# Reading a nanobody interface, substitution by substitution

The target is a type I secretion C-terminal target domain-containing protein from Acinetobacter.

Target sequence: MEATVTDKVGNDQFNTKAGIDTVIYKVLDQADATGGNGHDTWNDFNSSVGDKVNIKALLQGQNVNQSNIDQFVSVKSDGKGNTVISIDRDGTGSKFGDKVELLTLKNTDVTLQDLIDHNQLLY

Starting nanobody, numbered sequentially rather than by an antibody scheme: EVQLVESGGGLVQPGRSLTLSCAASGSDISDRRFGWYRQAPGKQRELVAAIRGDKIIYADSVKGRFTISRDNAKNSIYLQMNSLRPEDTALYYCARLLNFNFVAGYWGQGTQVTVSS

A model of the two together, with the target as the first chain:
Amino acid sequence: MEATVTDKVGNDQFNTKAGIDTVIYKVLDQADATGGNGHDTWNDFNSSVGDKVNIKALLQGQNVNQSNIDQFVSVKSDGKGNTVISIDRDGTGSKFGDKVELLTLKNTDVTLQDLIDHNQLLY
Amino acid sequence: EVQLVESGGGLVQPGRSLTLSCAASGSDISDRRFGWYRQAPGKQRELVAAIRGDKIIYADSVKGRFTISRDNAKNSIYLQMNSLRPEDTALYYCARLLNFNFVAGYWGQGTQVTVSS
Repeated sequence: MEATVTDKVGNDQFNTKAGIDTVIYKVLDQADATGGNGHDTWNDFNSSVGDKVNIKALLQGQNVNQSNIDQFVSVKSDGKGNTVISIDRDGTGSKFGDKVELLTLKNTDVTLQDLIDHNQLLY
Repeated sequence: EVQLVESGGGLVQPGRSLTLSCAASGSDISDRRFGWYRQAPGKQRELVAAIRGDKIIYADSVKGRFTISRDNAKNSIYLQMNSLRPEDTALYYCARLLNFNFVAGYWGQGTQVTVSS
């Protein structure tokens, strides 16, 4: 069963259980670097391959594609067994500065390309 | 694109040894998690061994007989199989693991190991 979770303000914890789940980021604060979503943690990402992070709204108006996505998104290990997704909502623009941390995927070992390969980052 | 190619399978007698190789391309293996799985006819695919960060895990049925290792310079993962038994007969797969719960995102096509007199 597939489920959808829409993020809220603050630093949230997601536990989505089995099935394919999507966390959707909306613009809650236009001026904020994370759109007002803070830095969340997804504790059980990829209980099976297919969970999705939807950041389309955060990147609205930016013409993002596979060739330029790395200007907007980084996906890096935190050295503790987790993967951190960071975002710059205007990429090489100066409105938001450097990428800021959006979402930590606990106990997860993926790259940006892994997420793209499995359609797990929607932008 | 991540691709995994297994080799080294074959027919061997019980009690003998065999080394399987998995050549990875499209990704550096040095900081990533990999596993060997096997599937015997009519059975479900099962984890045989995995490397996770600094840790190695073996299925109970192969502990003490099989050794997983990696060679970062060759971008390859190995499975040394000693004291082979007929029950080890299976198609062996290399997999790239995407989390610490052994969820695989990439699979090779497999290499056959047959242990028979």

All structures and binding effects here are predicted by computer, not measured in a laboratory.

## CDR2 and the CDR3 backbone

Trial 1. What does Arg52→Tyr do at a binder CDR2 position with no stable target contact?

Prediction: It is harmless. Tyr52 also fails to engage the target, and the starting design remains the template, the design to beat.

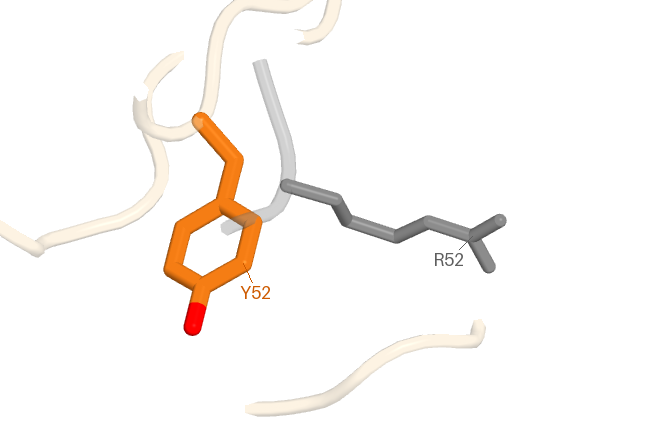
Arg52→Tyr, with the old side chain gray and the new one orange; target residues, blue in close-ups, are too distant to appear. Throughout, dashed lines are the polar contacts of just the one model drawn; the text follows the consensus of the predictions, so the two can differ.

Trial 2. How about Asp31→His + Gly105→Phe? Asp31 in CDR1 grazes target Asp109, while the backbone of Gly105 in CDR3 hydrogen-bonds to target His118.

Prediction: The pair is harmful, and no reliable pose emerges. A ring may not fit where glycine sat, but either substitution could be responsible.

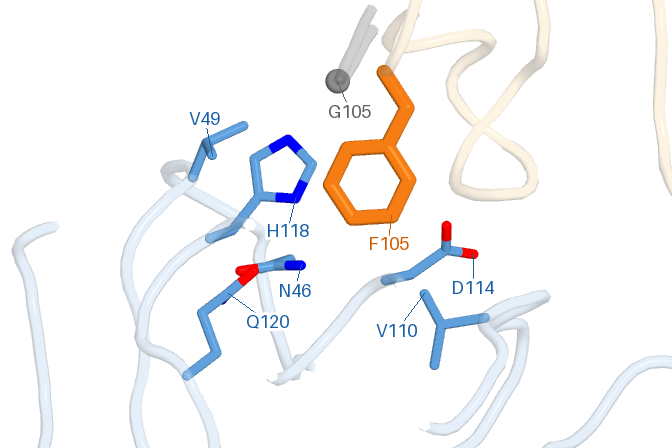
Gly105→Phe near target Val49, His118 and Gln120.

Trial 3. What happens with Leu98→Phe + Gly105→Ala? Gly105 bonds to target His118; Leu98 rests against target Val49 and Val110 and pairs backbones with Asp109.

Prediction: This is harmful. The binder cannot be placed confidently, so contacts offer no explanation.

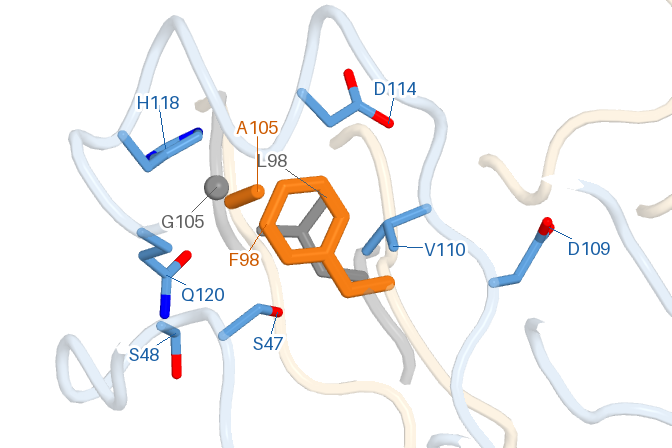
Leu98→Phe + Gly105→Ala with target Asp109, Val110 and His118.

Trial 4. What comes of Arg52→Tyr + Ile57→Asn, at two CDR2 positions without lasting target contacts?

Prediction: The combination is helpful and becomes the template. Tyr52 only brushes target Asp109, Asn57 makes no stable contact, and binder Arg33 loses its backbone hydrogen bond. Since Tyr52 alone was neutral, Asn57 seems to matter, though the contacts do not show why.

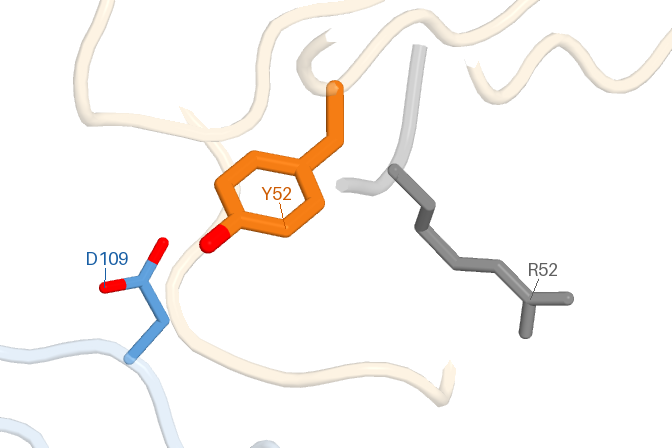
Arg52→Tyr beside target Asp109.

## Around target Asp109 and Val110

Trial 5. In the template, Arg33 of CDR1 lies against target Asp109 and forms a salt bridge with it. How does Arg33→Gly fare?

Prediction: It is helpful and is carried forward. Gly33 hydrogen-bonds to Asp109 through its backbone, while binder Arg96 gains a salt bridge there. With binder Arg32 also nearby, a third arginine may have crowded this one carboxylate.

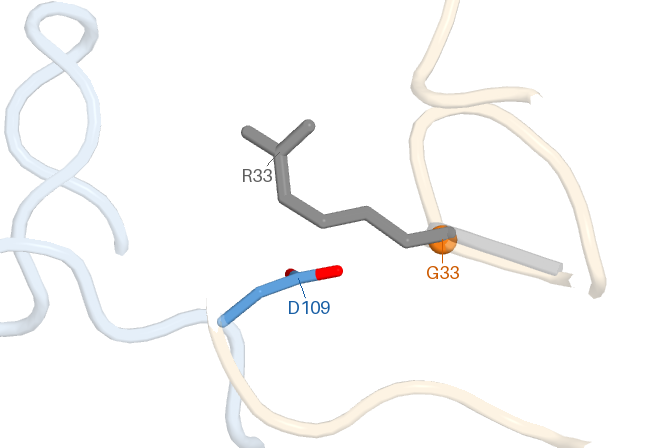
Arg33→Gly beside target Asp109.

Trial 6. What about Phe34→Val + Leu97→Ile + Leu98→Phe? Phe34 has no regular contact and Leu97 skims target Asp109. Leu98 pairs with that residue's backbone and touches target Val49, Val110 and Asp114.

Prediction: Together they are helpful, and all three enter the template. Phe98 keeps the backbone bond and covers target Val110, Asp114 and His118, while binder Tyr52 gains hydrogen bonds to the target backbone. The broader ring may fill this surface better, but its share is not isolated, and it lost when paired with Ala105.

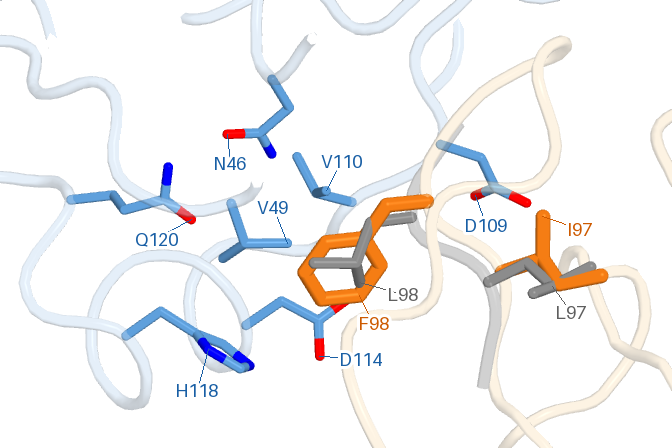
Leu97→Ile + Leu98→Phe with target Asp109, Val110, Asp114 and His118.

Trial 7. What follows from Phe98→Leu + Val103→Asn? Phe98 covers the patch just described, and Val103 lightly touches the target's Asn46–Val49 loop.

Prediction: The result is very harmful. Asn103 hydrogen-bonds to target Ser48, but Leu98 gives up target Asp114 and His118, and binder Arg96 loses its salt bridge to Asp109. Those losses probably outweigh the new bond.

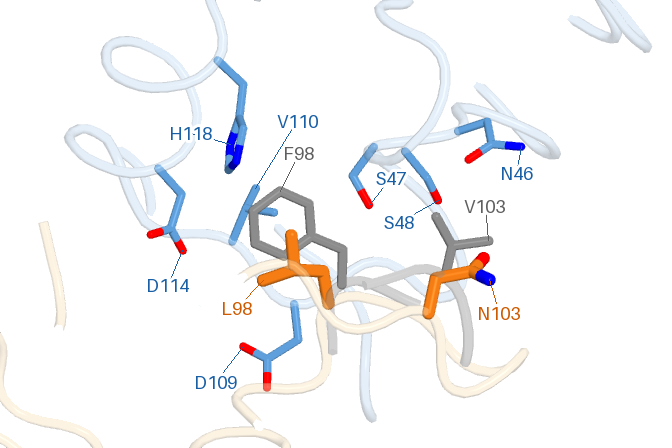
Phe98→Leu + Val103→Asn with target Ser48, Val110 and His118.

Trial 8. How does Gly33→Arg + Phe98→Tyr + Phe100→Tyr compare? Gly33 and Phe98 make backbone bonds to target Asp109, while Phe100 leans on target Asn107 and pairs with its backbone.

Prediction: It is strongly harmful, leaving no dependable pose. Renewed arginine crowding or the cost of burying hydroxyl groups could contribute.

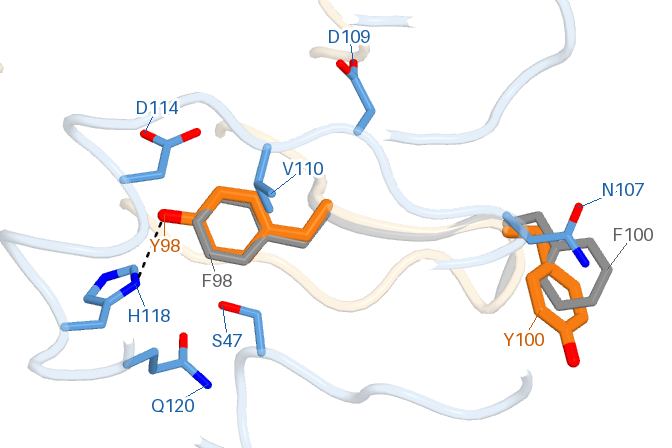
Phe98→Tyr + Phe100→Tyr with target Asn107, Asp109 and Val110.

Trial 9. And Tyr52→Arg + Phe100→Thr + Tyr106→Glu? Tyr52 hydrogen-bonds to the target backbone from Asn107 to Asp109, and Phe100 sits on Asn107. Tyr106 hydrogen-bonds to Asp114 and Asp117 in a target helix.

Prediction: This set is very harmful, and its placement is uncertain. Glutamate would plausibly be repelled by the two aspartates, although three aromatic rings disappear at once.

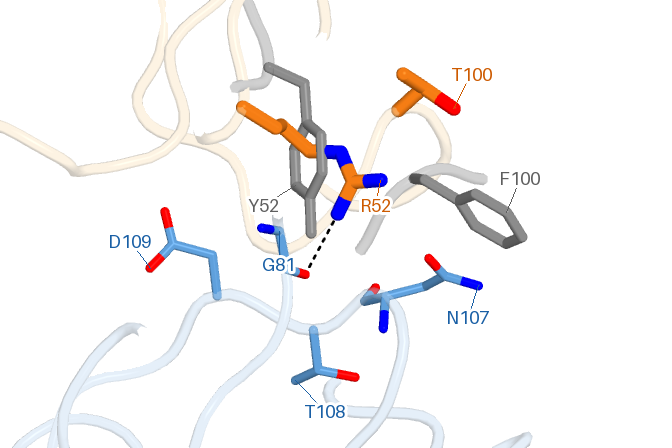
Tyr52→Arg + Phe100→Thr with target Gly81, Asn107 and Asp109.

Trial 10. Gly33 holds target Asp109 through its backbone alone. What does Gly33→Leu do?

Prediction: The substitution is helpful and joins the template. Leu33 keeps the hydrogen bond and also nestles against Asp109. Binder Arg32 gains contact with target Thr111, though binder Tyr52 loses hydrogen bonds. Leucine probably supplies the packing glycine lacks without arginine's extra charge.

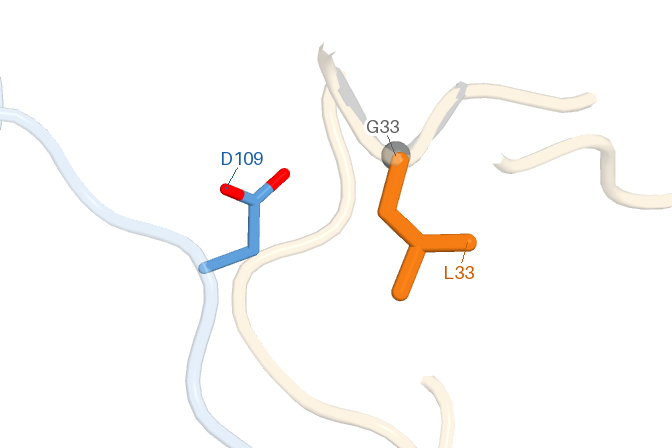
Gly33→Leu beside target Asp109.

## The aromatic rings of CDR3

Trial 11. What is the effect of Arg32→Lys + Phe98→Arg + Phe100→Ser? Arg32 forms a salt bridge with target Asp109. Phe98 touches target Val49, Val110, Asp114 and His118, and Phe100 meets target Gly81 and Asn107.

Prediction: The effect is severely harmful, with no trustworthy pose. Lysine preserves the charge, so replacing both rings with polar side chains is the likelier cause.

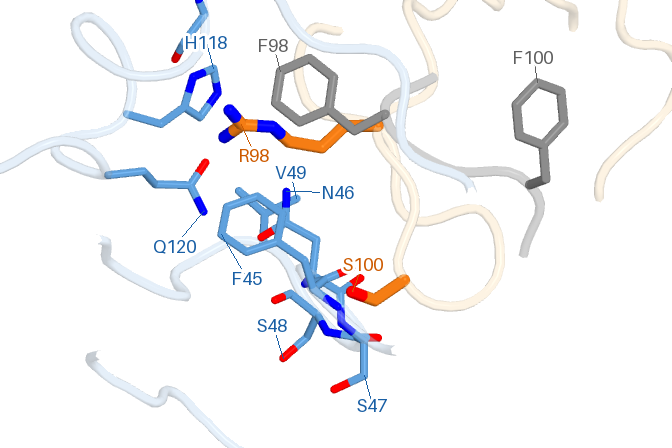
Phe98→Arg + Phe100→Ser, overlaid on the template's pose, with target Val49, Asp114 and His118.

Trial 12. What about Phe98→Asn + Phe100→Glu + Tyr106→Leu, which changes those same rings and the tyrosine bonded to target Asp114 and Asp117?

Prediction: These are very harmful too, and the binder's position is unresolved. Lost aromatic packing, the missing hydroxyl and added negative charge near an acidic surface are all plausible causes.

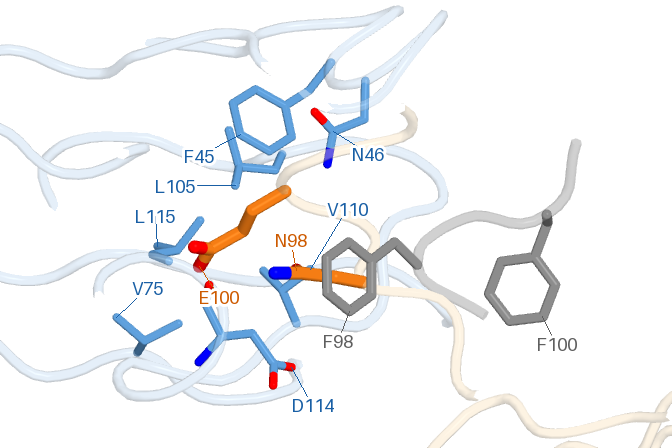
Phe98→Asn + Phe100→Glu, overlaid on the template's pose, with target Phe45, Val110 and Asp114.

Trial 13. How does Tyr52→Phe + Phe100→Tyr + Tyr106→Ile fare? Tyr52 now only grazes the target, Phe100 rests on target Gly81 and Asn107, and Tyr106 bonds to the helix aspartates.

Prediction: It is highly harmful, and the pose shifts. Tyr100 retains the old ring's contacts, whereas Ile106 touches target His118 but cannot bond to the aspartates. That points toward position 106 without isolating it.

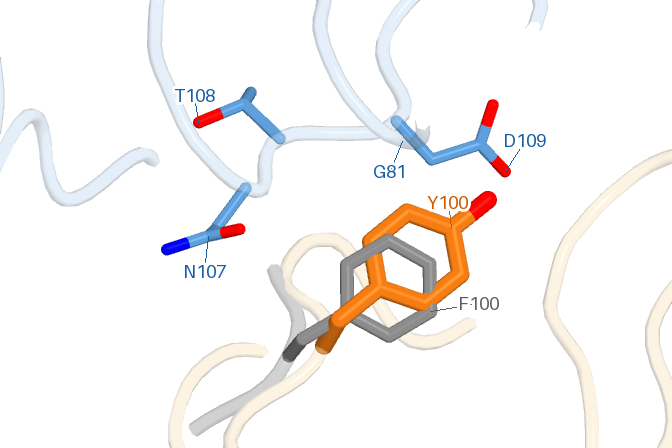
Phe100→Tyr with target Gly81, Asn107 and Asp109.

## The target helix and its neighbouring loop

Trial 14. What does Gly105→Arg do where the binder backbone hydrogen-bonds to target His118?

Prediction: It is very harmful. Arg105 bonds to target His118 and Gln120 and touches Val49, but binder Phe98 loses Val49 and binder Tyr106 loses its bond to Asp114. A side chain here may displace its neighbours, consistent with the trials containing Phe105 and Ala105.

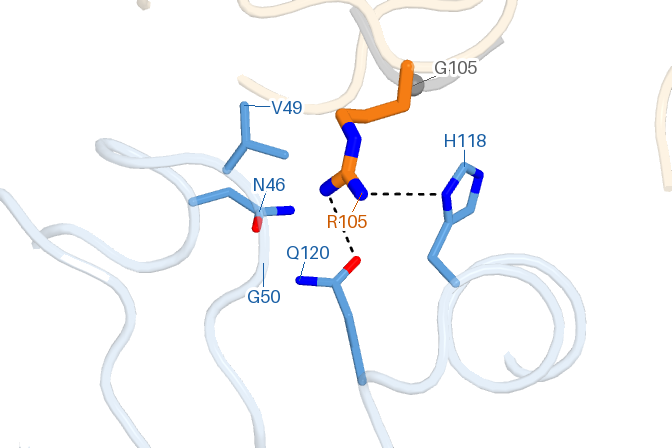
Gly105→Arg with target Val49, His118 and Gln120.

Trial 15. Tyr106 lies against target His118 while bonding to Asp114 and Asp117. What happens with Tyr106→Gln?

Prediction: This substitution alone is strongly harmful. Gln106 loses the bonds to both aspartates and scarcely reaches His118. Polarity is apparently not enough: tyrosine's rigid ring probably provides packing while positioning its hydroxyl.

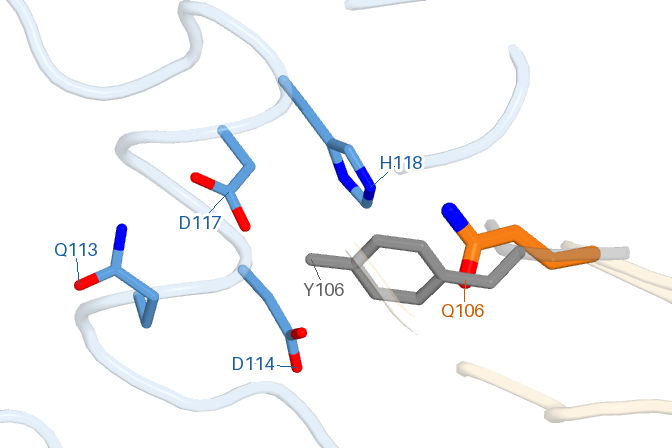
Tyr106→Gln with target Asp114, Asp117 and His118.

Trial 16. What comes of Tyr52→Leu + Val103→Pro? Tyr52 skims target Ser77, Gly81 and Asp109, and Val103 sits against target Ser48.

Prediction: The pair is very harmful. Pro103 loses touch with the target, and binder Asn99 switches its hydrogen bond from target Asn46 to Asn107. Proline may reshape CDR3, though Leu52 could share the blame.

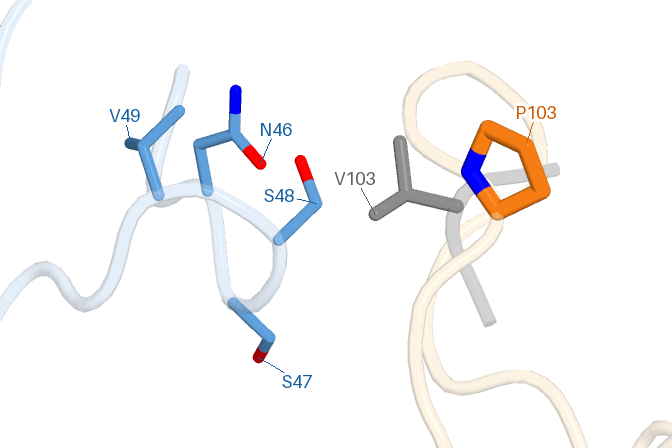
Val103→Pro beside the target's Asn46–Val49 loop.

## The whole interface

The best design is the template from trial 10, predicted to be far better than the start. It carries Arg33→Leu + Phe34→Val + Arg52→Tyr + Ile57→Asn + Leu97→Ile + Leu98→Phe.

Final sequence: EVQLVESGGGLVQPGRSLTLSCAASGSDISDRLVGWYRQAPGKQRELVAAIYGDKINYADSVKGRFTISRDNAKNSIYLQMNSLRPEDTALYYCARIFNFNFVAGYWGQGTQVTVSS

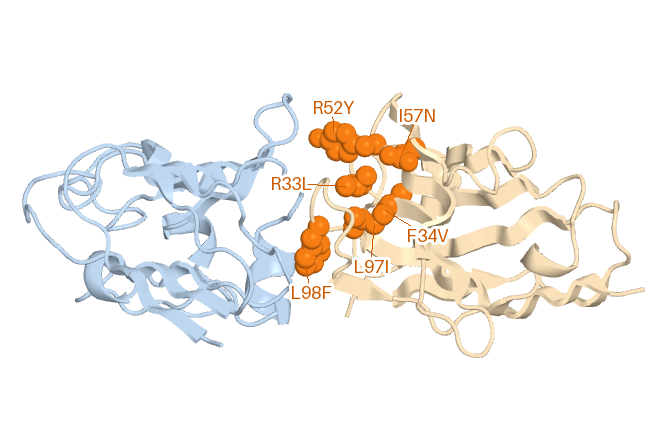
The final complex, with the target pale blue, the binder pale orange and side chains that differ from the start as orange spheres.

The predictions favor a binder that meets target Asp109 with Arg32 and Arg96, the latter also reaching Asp114, while position 33 offers an uncharged packing residue such as leucine. CDR3 carries most of the interface. Phe98 and Phe100 combine aromatic packing with backbone bonds to target Asp109 and Asn107, and Tyr106 presents both a ring and a hydroxyl to the acidic helix.

They also favor keeping glycine at binder position 105 and, less certainly, valine at 103. They argue against arginine at 33, a side chain at 105, and trading the CDR3 rings for smaller or charged residues.